User: Here is the target, the cyanobacterial heterocyst frequency control protein PatD: MSIDAFRQSYAALHQQLEQFQAIAVQDDPQWMRTSFARIQQDFQQIVQQFDAIDLPHPIPACQTEISKQLRLLGMDVMYLQAARLSTTADNRRSQLLDRVEMLKGFCETVLSAISAEPT
And here is the starting nanobody: QVQLVESGGGPVEAGGSLRLSCAASGRISGRLALAWFRQAPGKEREFLSVLIWQSDFTSIADSVKGRFTMSRDPAKITVYLQMNGLKPEDTAVYYCAASHRFDLVKMTSGGAYDDWGQGTQVTVSS

Here is the predicted structure of the unmutated complex.
Amino acid sequence: MSIDAFRQSYAALHQQLEQFQAIAVQDDPQWMRTSFARIQQDFQQIVQQFDAIDLPHPIPACQTEISKQLRLLGMDVMYLQAARLSTTADNRRSQLLDRVEMLKGFCETVLSAISAEPT
Amino acid sequence: QVQLVESGGGPVEAGGSLRLSCAASGRISGRLALAWFRQAPGKEREFLSVLIWQSDFTSIADSVKGRFTMSRDPAKITVYLQMNGLKPEDTAVYYCAASHRFDLVKMTSGGAYDDWGQGTQVTVSS
Repeated sequence: MSIDAFRQSYAALHQQLEQFQAIAVQDDPQWMRTSFARIQQDFQQIVQQFDAIDLPHPIPACQTEISKQLRLLGMDVMYLQAARLSTTADNRRSQLLDRVEMLKGFCETVLSAISAEPT
Repeated sequence: QVQLVESGGGPVEAGGSLRLSCAASGRISGRLALAWFRQAPGKEREFLSVLIWQSDFTSIADSVKGRFTMSRDPAKITVYLQMNGLKPEDTAVYYCAASHRFDLVKMTSGGAYDDWGQGTQVTVSS
């Protein structure tokens, strides 16, 4: 069980969020749903696989918030895909993209917290 | 760029309470963080708390934990600092600050914040 594997898993999650962000700009509903499902799965695997590691602050709080925000991102995907008016779709896409930026920020915080630990 | 206006300061007796407000305007993003700092005369600026606007996630400095609480009004771009059990050593100018950098490990440093309010004076008498 290594902190390097944990860091690599979060770096991969961050990259997947960047890919999801690009897909959301292209407005491809099937790609968005597929990409979102992968992100949820990969985050759940991080929590399960590294449950025994004693994680430094602020990582546990970040993981709790990432879990909450991923549930809300799923709702954002549904609301964007249900939009019938272009102004409604634009507003919902903006909210979705803001949530992706926030999720990337929490992942970056986890990565920064790992790098601040002496080895 | 975010413009910030603090209010709610003033004189208060030891043991009393105050609620500070910070009204923000300008660019709002998923990475917007709003923070409270204070500076007593002759001292360095001290981090008190930070809120991630989009998530309502907060973090508070150990020195004021249990006495100070940060919150927001979701209907407007306003954050609050509720200060209870005030002591003379809480006398300071209280500042609101904003950043679009999102790194909670480094956000206790004033250098992480790009925009600052003018400050509001809090004076706690014994």
Where does it sit?

Advisor: It lies against a mostly helical face of PatD, around target residues 58–69 and 98–113. Nanobody numbering is sequential, and every mutation is in the binder. All structures and outcomes here are computed predictions, with no laboratory measurement behind them. Each trial is compared with the parent sequence, the best design so far.

User: What happens with p.Gly30Thr and p.Asp103Ser together?

Advisor: Gly30 in CDR1 grazes target Asp98 and Met102, while Asp103 in CDR3 hydrogen-bonds to target Ser112. The pair scores far below the parent sequence. No reliable pose emerges, and either mutation could be responsible.

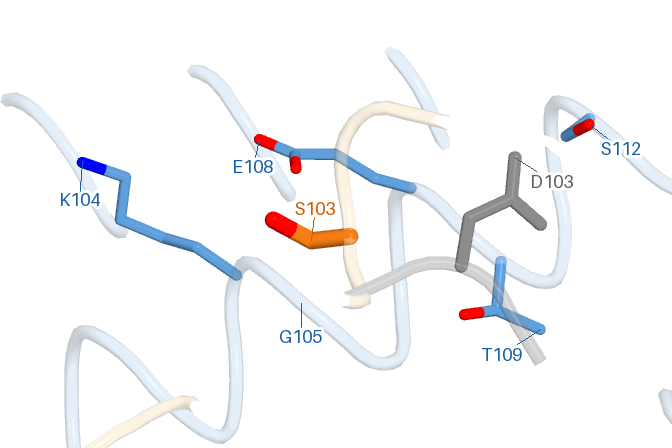
The p.Asp103Ser site shows the old side chain in gray, the new in orange, and target residues including Glu108, Thr109 and Ser112 in blue. In every panel, a dashed line is a polar contact in that particular model; only those that persist from model to model count as bonds in the text.

User: And p.Arg31Tyr with p.Leu104Val?

Advisor: Arg31 in CDR1 forms salt bridges with target Glu101 and Glu108, though it lies near the target's like-charged Lys104. Leu104 in CDR3 rests on target Phe106 and Thr109, hydrogen-bonding to the latter through backbone. This variant scores plainly below its parent, with uncertain placement. Losing the charge or shortening the leucine might explain it.

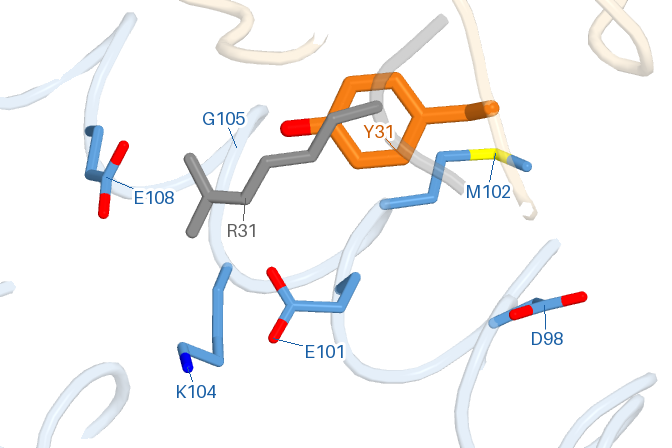
Target Glu101, Lys104 and Glu108 surround p.Arg31Tyr.

User: What about p.Ser55Leu?

Advisor: Ser55 in CDR2 sits against target Glu65 and Met102. Leucine scores far below serine and leaves the docking unresolved. A bulky hydrophobic group may fit poorly beside the glutamate.

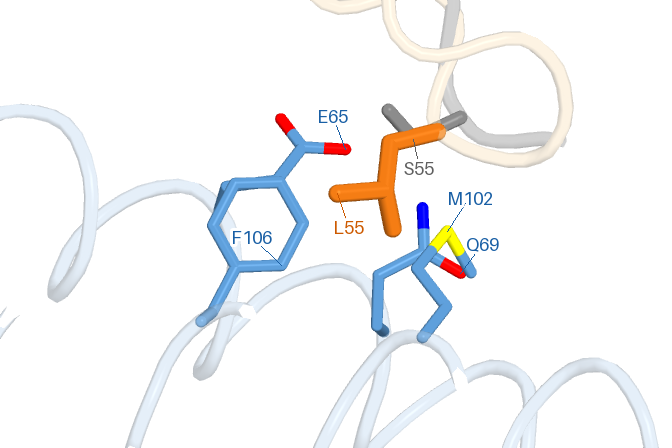
Overlaid on the parent's pose, p.Ser55Leu appears with target Glu65 and Met102.

User: How does p.Gln54Arg fare?

Advisor: Gln54, also in CDR2, leans on target Met102. The variant scores about level with the parent sequence, which stays. Arginine keeps that contact and reaches target Asp98, but repulsion from target Arg99 may cancel any gain.

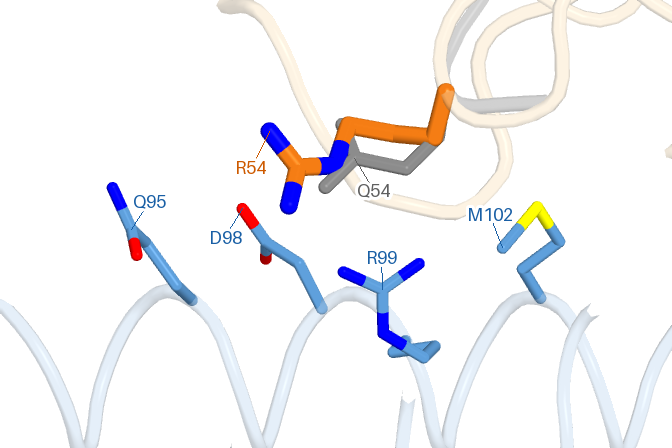
Target Asp98, Arg99 and Met102 are drawn around p.Gln54Arg.

User: And p.Asp103Leu?

Advisor: This replaces the aspartate bonded to target Ser112. It scores clearly below the parent, without a dependable pose. Leucine is similar in size but its side chain cannot hydrogen-bond, which probably matters here.

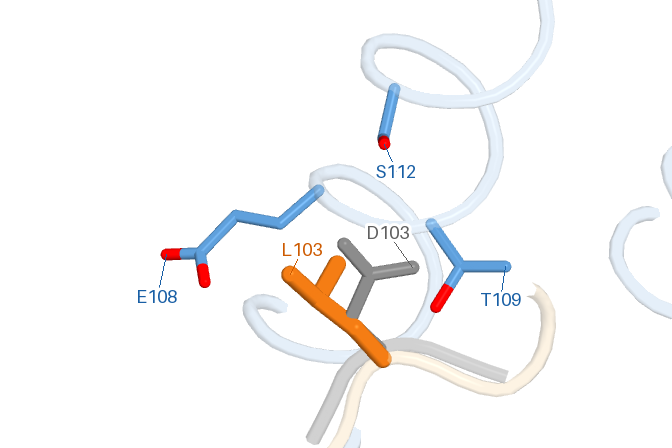
Here p.Asp103Leu is shown with target Glu108, Thr109 and Ser112.

User: What does p.Phe102Leu do?

Advisor: The binder's Phe102, in CDR3, covers target Met102, Gly105 and Phe106. With leucine, the design scores far below its parent and has no settled position. A broad, flat ring probably suits this patch better than a smaller, branched group.

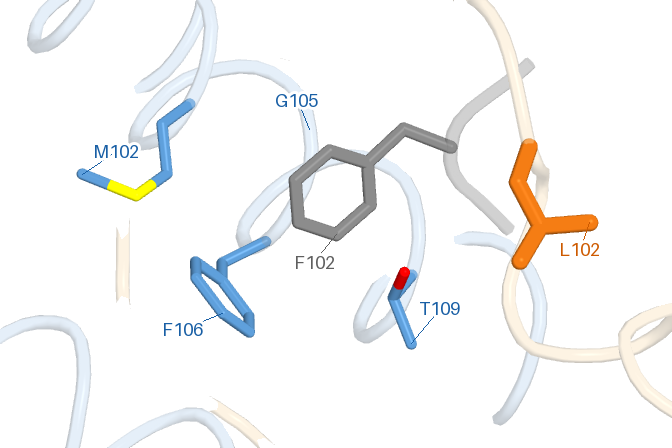
Target Met102, Gly105 and Phe106 accompany p.Phe102Leu, laid onto the parent's pose.

User: What about p.Gly30Met?

Advisor: Gly30 only brushes target Asp98 and Met102. Methionine scores far below it, and the complex becomes uncertain. The loop may need glycine's backbone freedom or lack room for a side chain, which would also fit the threonine variant.

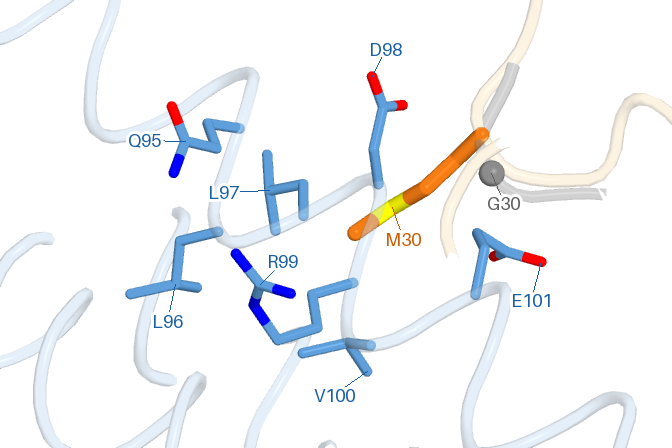
On the parent's pose, p.Gly30Met is drawn with target Asp98, Arg99 and Glu101.

User: And p.Arg31Thr plus p.Lys106Phe?

Advisor: Arg31 pairs with target Glu101 and Glu108, whereas the binder's Lys106, in CDR3, hardly meets target Ser112. Together the mutations score far below the parent, yielding no trustworthy arrangement. Lost salt bridges are a plausible cause, but the phenylalanine may contribute.

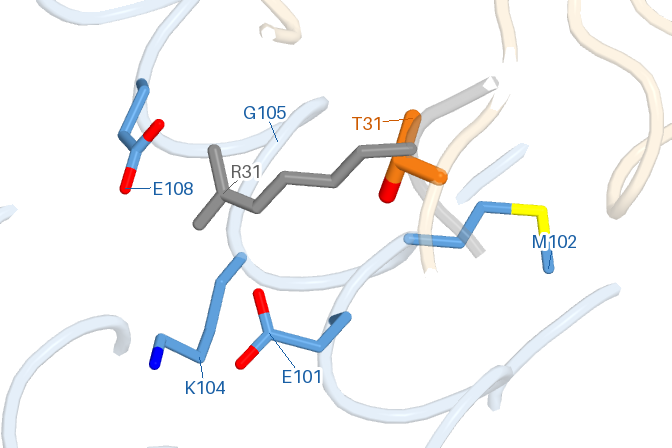
An overlay on the parent's pose shows p.Arg31Thr with target Glu101 and Glu108.

User: How about p.Leu104Asn?

Advisor: Leu104 lies against target Phe106 and Thr109. Asparagine scores far below it, with the pose in doubt. A polar amide likely replaces leucine's hydrophobic packing poorly, and the earlier valine may have been too short to supply it.

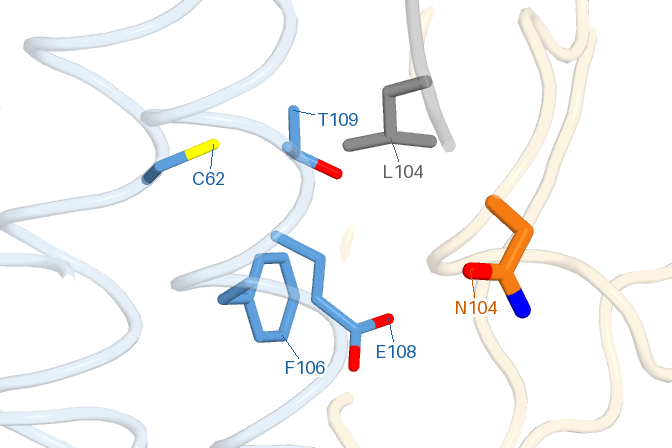
Target Phe106 and Thr109 are shown with p.Leu104Asn, placed on the parent's pose.

User: What comes of p.Gln54Val with p.Ser55Arg?

Advisor: Both original residues touch target Met102, and Ser55 also meets target Glu65. The combination scores far below the parent and cannot be placed reliably. Crowding at position 55 would agree with the leucine result, though valine's part is unknown.

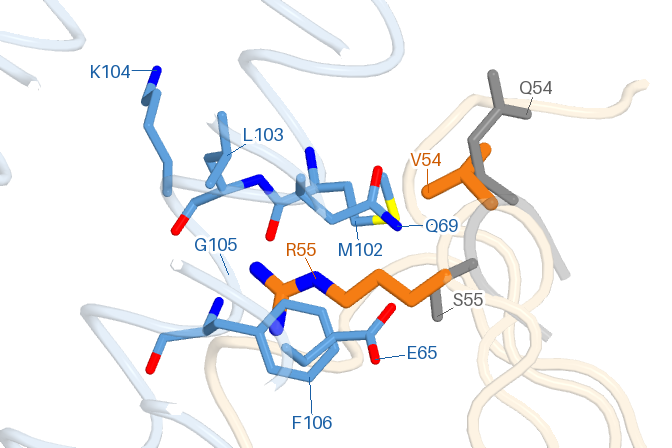
Superposed on the parent's pose, p.Gln54Val and p.Ser55Arg appear with target Glu65, Gln69 and Met102.

User: And p.Ala112Val?

Advisor: The binder's Ala112, in CDR3, has no consistent contact with PatD. Valine scores clearly above alanine, so this variant becomes the parent sequence. It makes no lasting contact either, so contacts do not explain the gain.

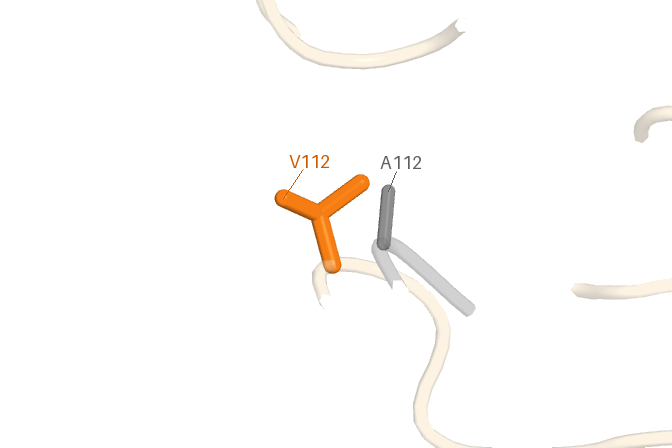
The view of p.Ala112Val has no target residue close enough to draw.

User: What about p.Ile52Met with p.Asp103Asn?

Advisor: In this parent, Ile52 of CDR2 only skims target Met102 and Phe106, and Asp103 bonds to target Ser112. The pair scores plainly above the parent, and both mutations carry forward.

Met52 nestles against target Met102 and Phe106. Asn103 keeps the Ser112 bond, rests on target Thr109 and hydrogen-bonds to the backbone of target Glu108. Elsewhere, the binder's Gln54 and Gly30 gain hydrogen bonds to target Asp98, Arg31 is no longer close to target Lys104, and Phe102 loses target Met102 and Gly105. Methionine's flexible reach and asparagine's ability to donate hydrogen bonds could both help, but neither is tested alone.

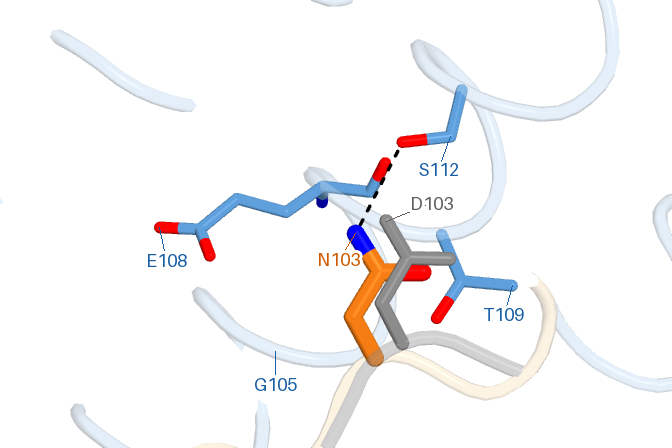
Target Glu108, Thr109 and Ser112 frame p.Asp103Asn.

User: And p.Phe102Leu combined with p.Lys106Val?

Advisor: The binder's Phe102 now rests on target Phe106, and its Lys106 grazes target Ser112. This design scores far below the new parent, with no convincing pose. That echoes the earlier loss of the ring, although valine could add to it.

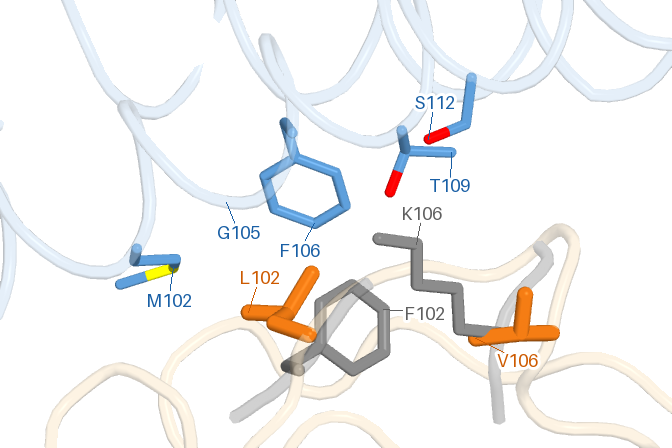
Both p.Phe102Leu and p.Lys106Val are shown, with target Phe106, Thr109 and Ser112.

User: How do p.Ser109Asn and p.Gly110Pro fare together?

Advisor: Neither original CDR3 residue touches PatD consistently. The variant scores clearly above its parent and replaces it. The new residues also lack steady target contacts. Proline might stiffen the loop, but that is conjecture, and asparagine could matter too.

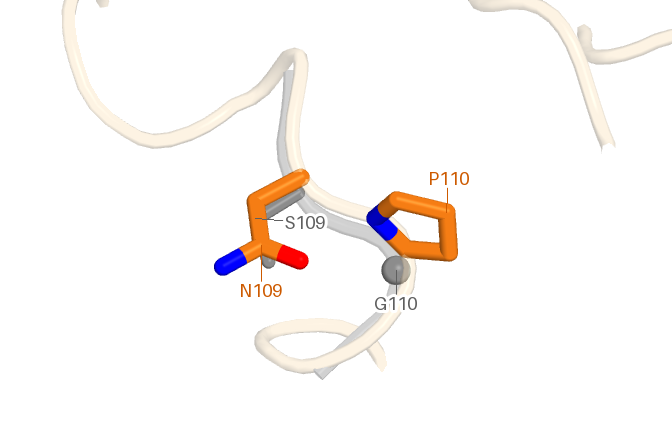
No target residue lies near enough to be drawn with p.Ser109Asn and p.Gly110Pro.

User: What about p.Arg31Leu with p.Ser55Arg?

Advisor: Arg31 now adds contact with target Gly105 and a hydrogen bond to target Glu101's backbone to its salt bridges. Ser55 lightly touches target Glu65, Lys68, Gln69, Met102 and Phe106. The result scores far below the parent, its docking unclear. Lost charge pairing, crowding at position 55, or both may be responsible.

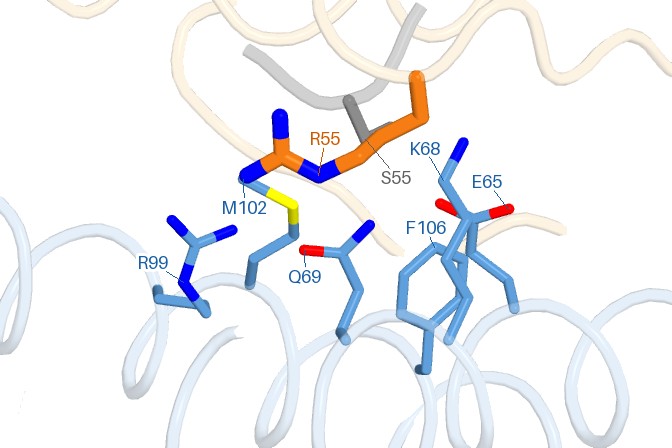
Target Glu65, Lys68, Gln69 and Met102 are drawn around p.Ser55Arg.

User: And p.Asn103Leu?

Advisor: Asn103 hydrogen-bonds to target Ser112 and the backbone of target Glu108 while resting on target Thr109. Leucine scores far below it and gives no credible pose, again suggesting that this position needs a hydrogen-bonding side chain.

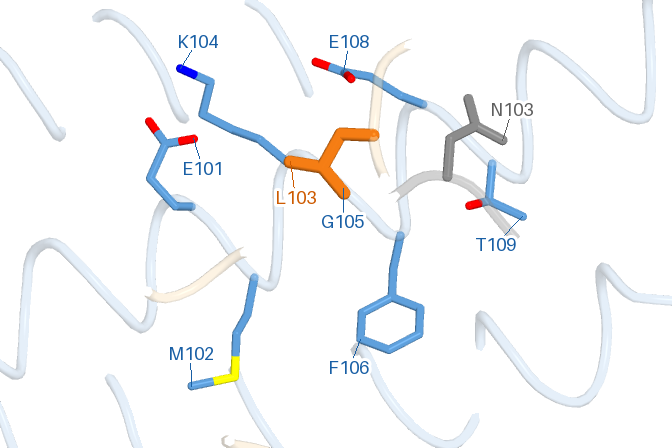
Set on the parent's pose, p.Asn103Leu appears with target Glu108 and Thr109.

User: Which design is best overall?

Advisor: The one carrying p.Ile52Met, p.Asp103Asn, p.Ser109Asn, p.Gly110Pro and p.Ala112Val scores far above the start and has a confidently predicted interface. Its sequence is: QVQLVESGGGPVEAGGSLRLSCAASGRISGRLALAWFRQAPGKEREFLSVLMWQSDFTSIADSVKGRFTMSRDPAKITVYLQMNGLKPEDTAVYYCAASHRFNLVKMTNPGVYDDWGQGTQVTVSS

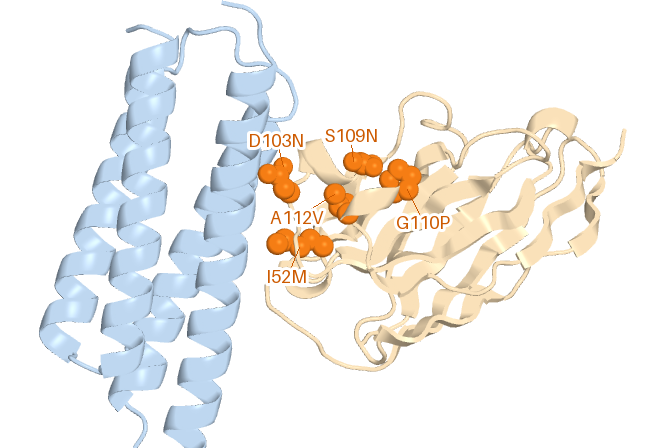
The whole final complex shows the target in pale blue, the binder in pale orange and the changed side chains as orange spheres.

User: What does PatD want from a binder?

Advisor: The predictions favor hydrophobic cover for target Met102 and Phe106, supplied by the binder's Met52, Phe57 and aromatic Phe102. The binder's Leu104 and Val105 extend that cover toward target Pro58, Thr109 and Ala113.

Around it, they favor polar partners: binder Arg31 for target Glu101 and Glu108, binder Asn103 for target Ser112 and the Glu108 backbone, and binder Gln54 for target Asp98, where arginine does about as well. Changes at binder positions 109, 110 and 112 show that CDR3 can also improve away from the contacts.

They argue against enlarging the binder's Gly30 or Ser55, putting leucine at its positions 102 or 103, or making its Leu104 polar. Removing Arg31 also looks unfavorable, although that is only tested alongside other mutations.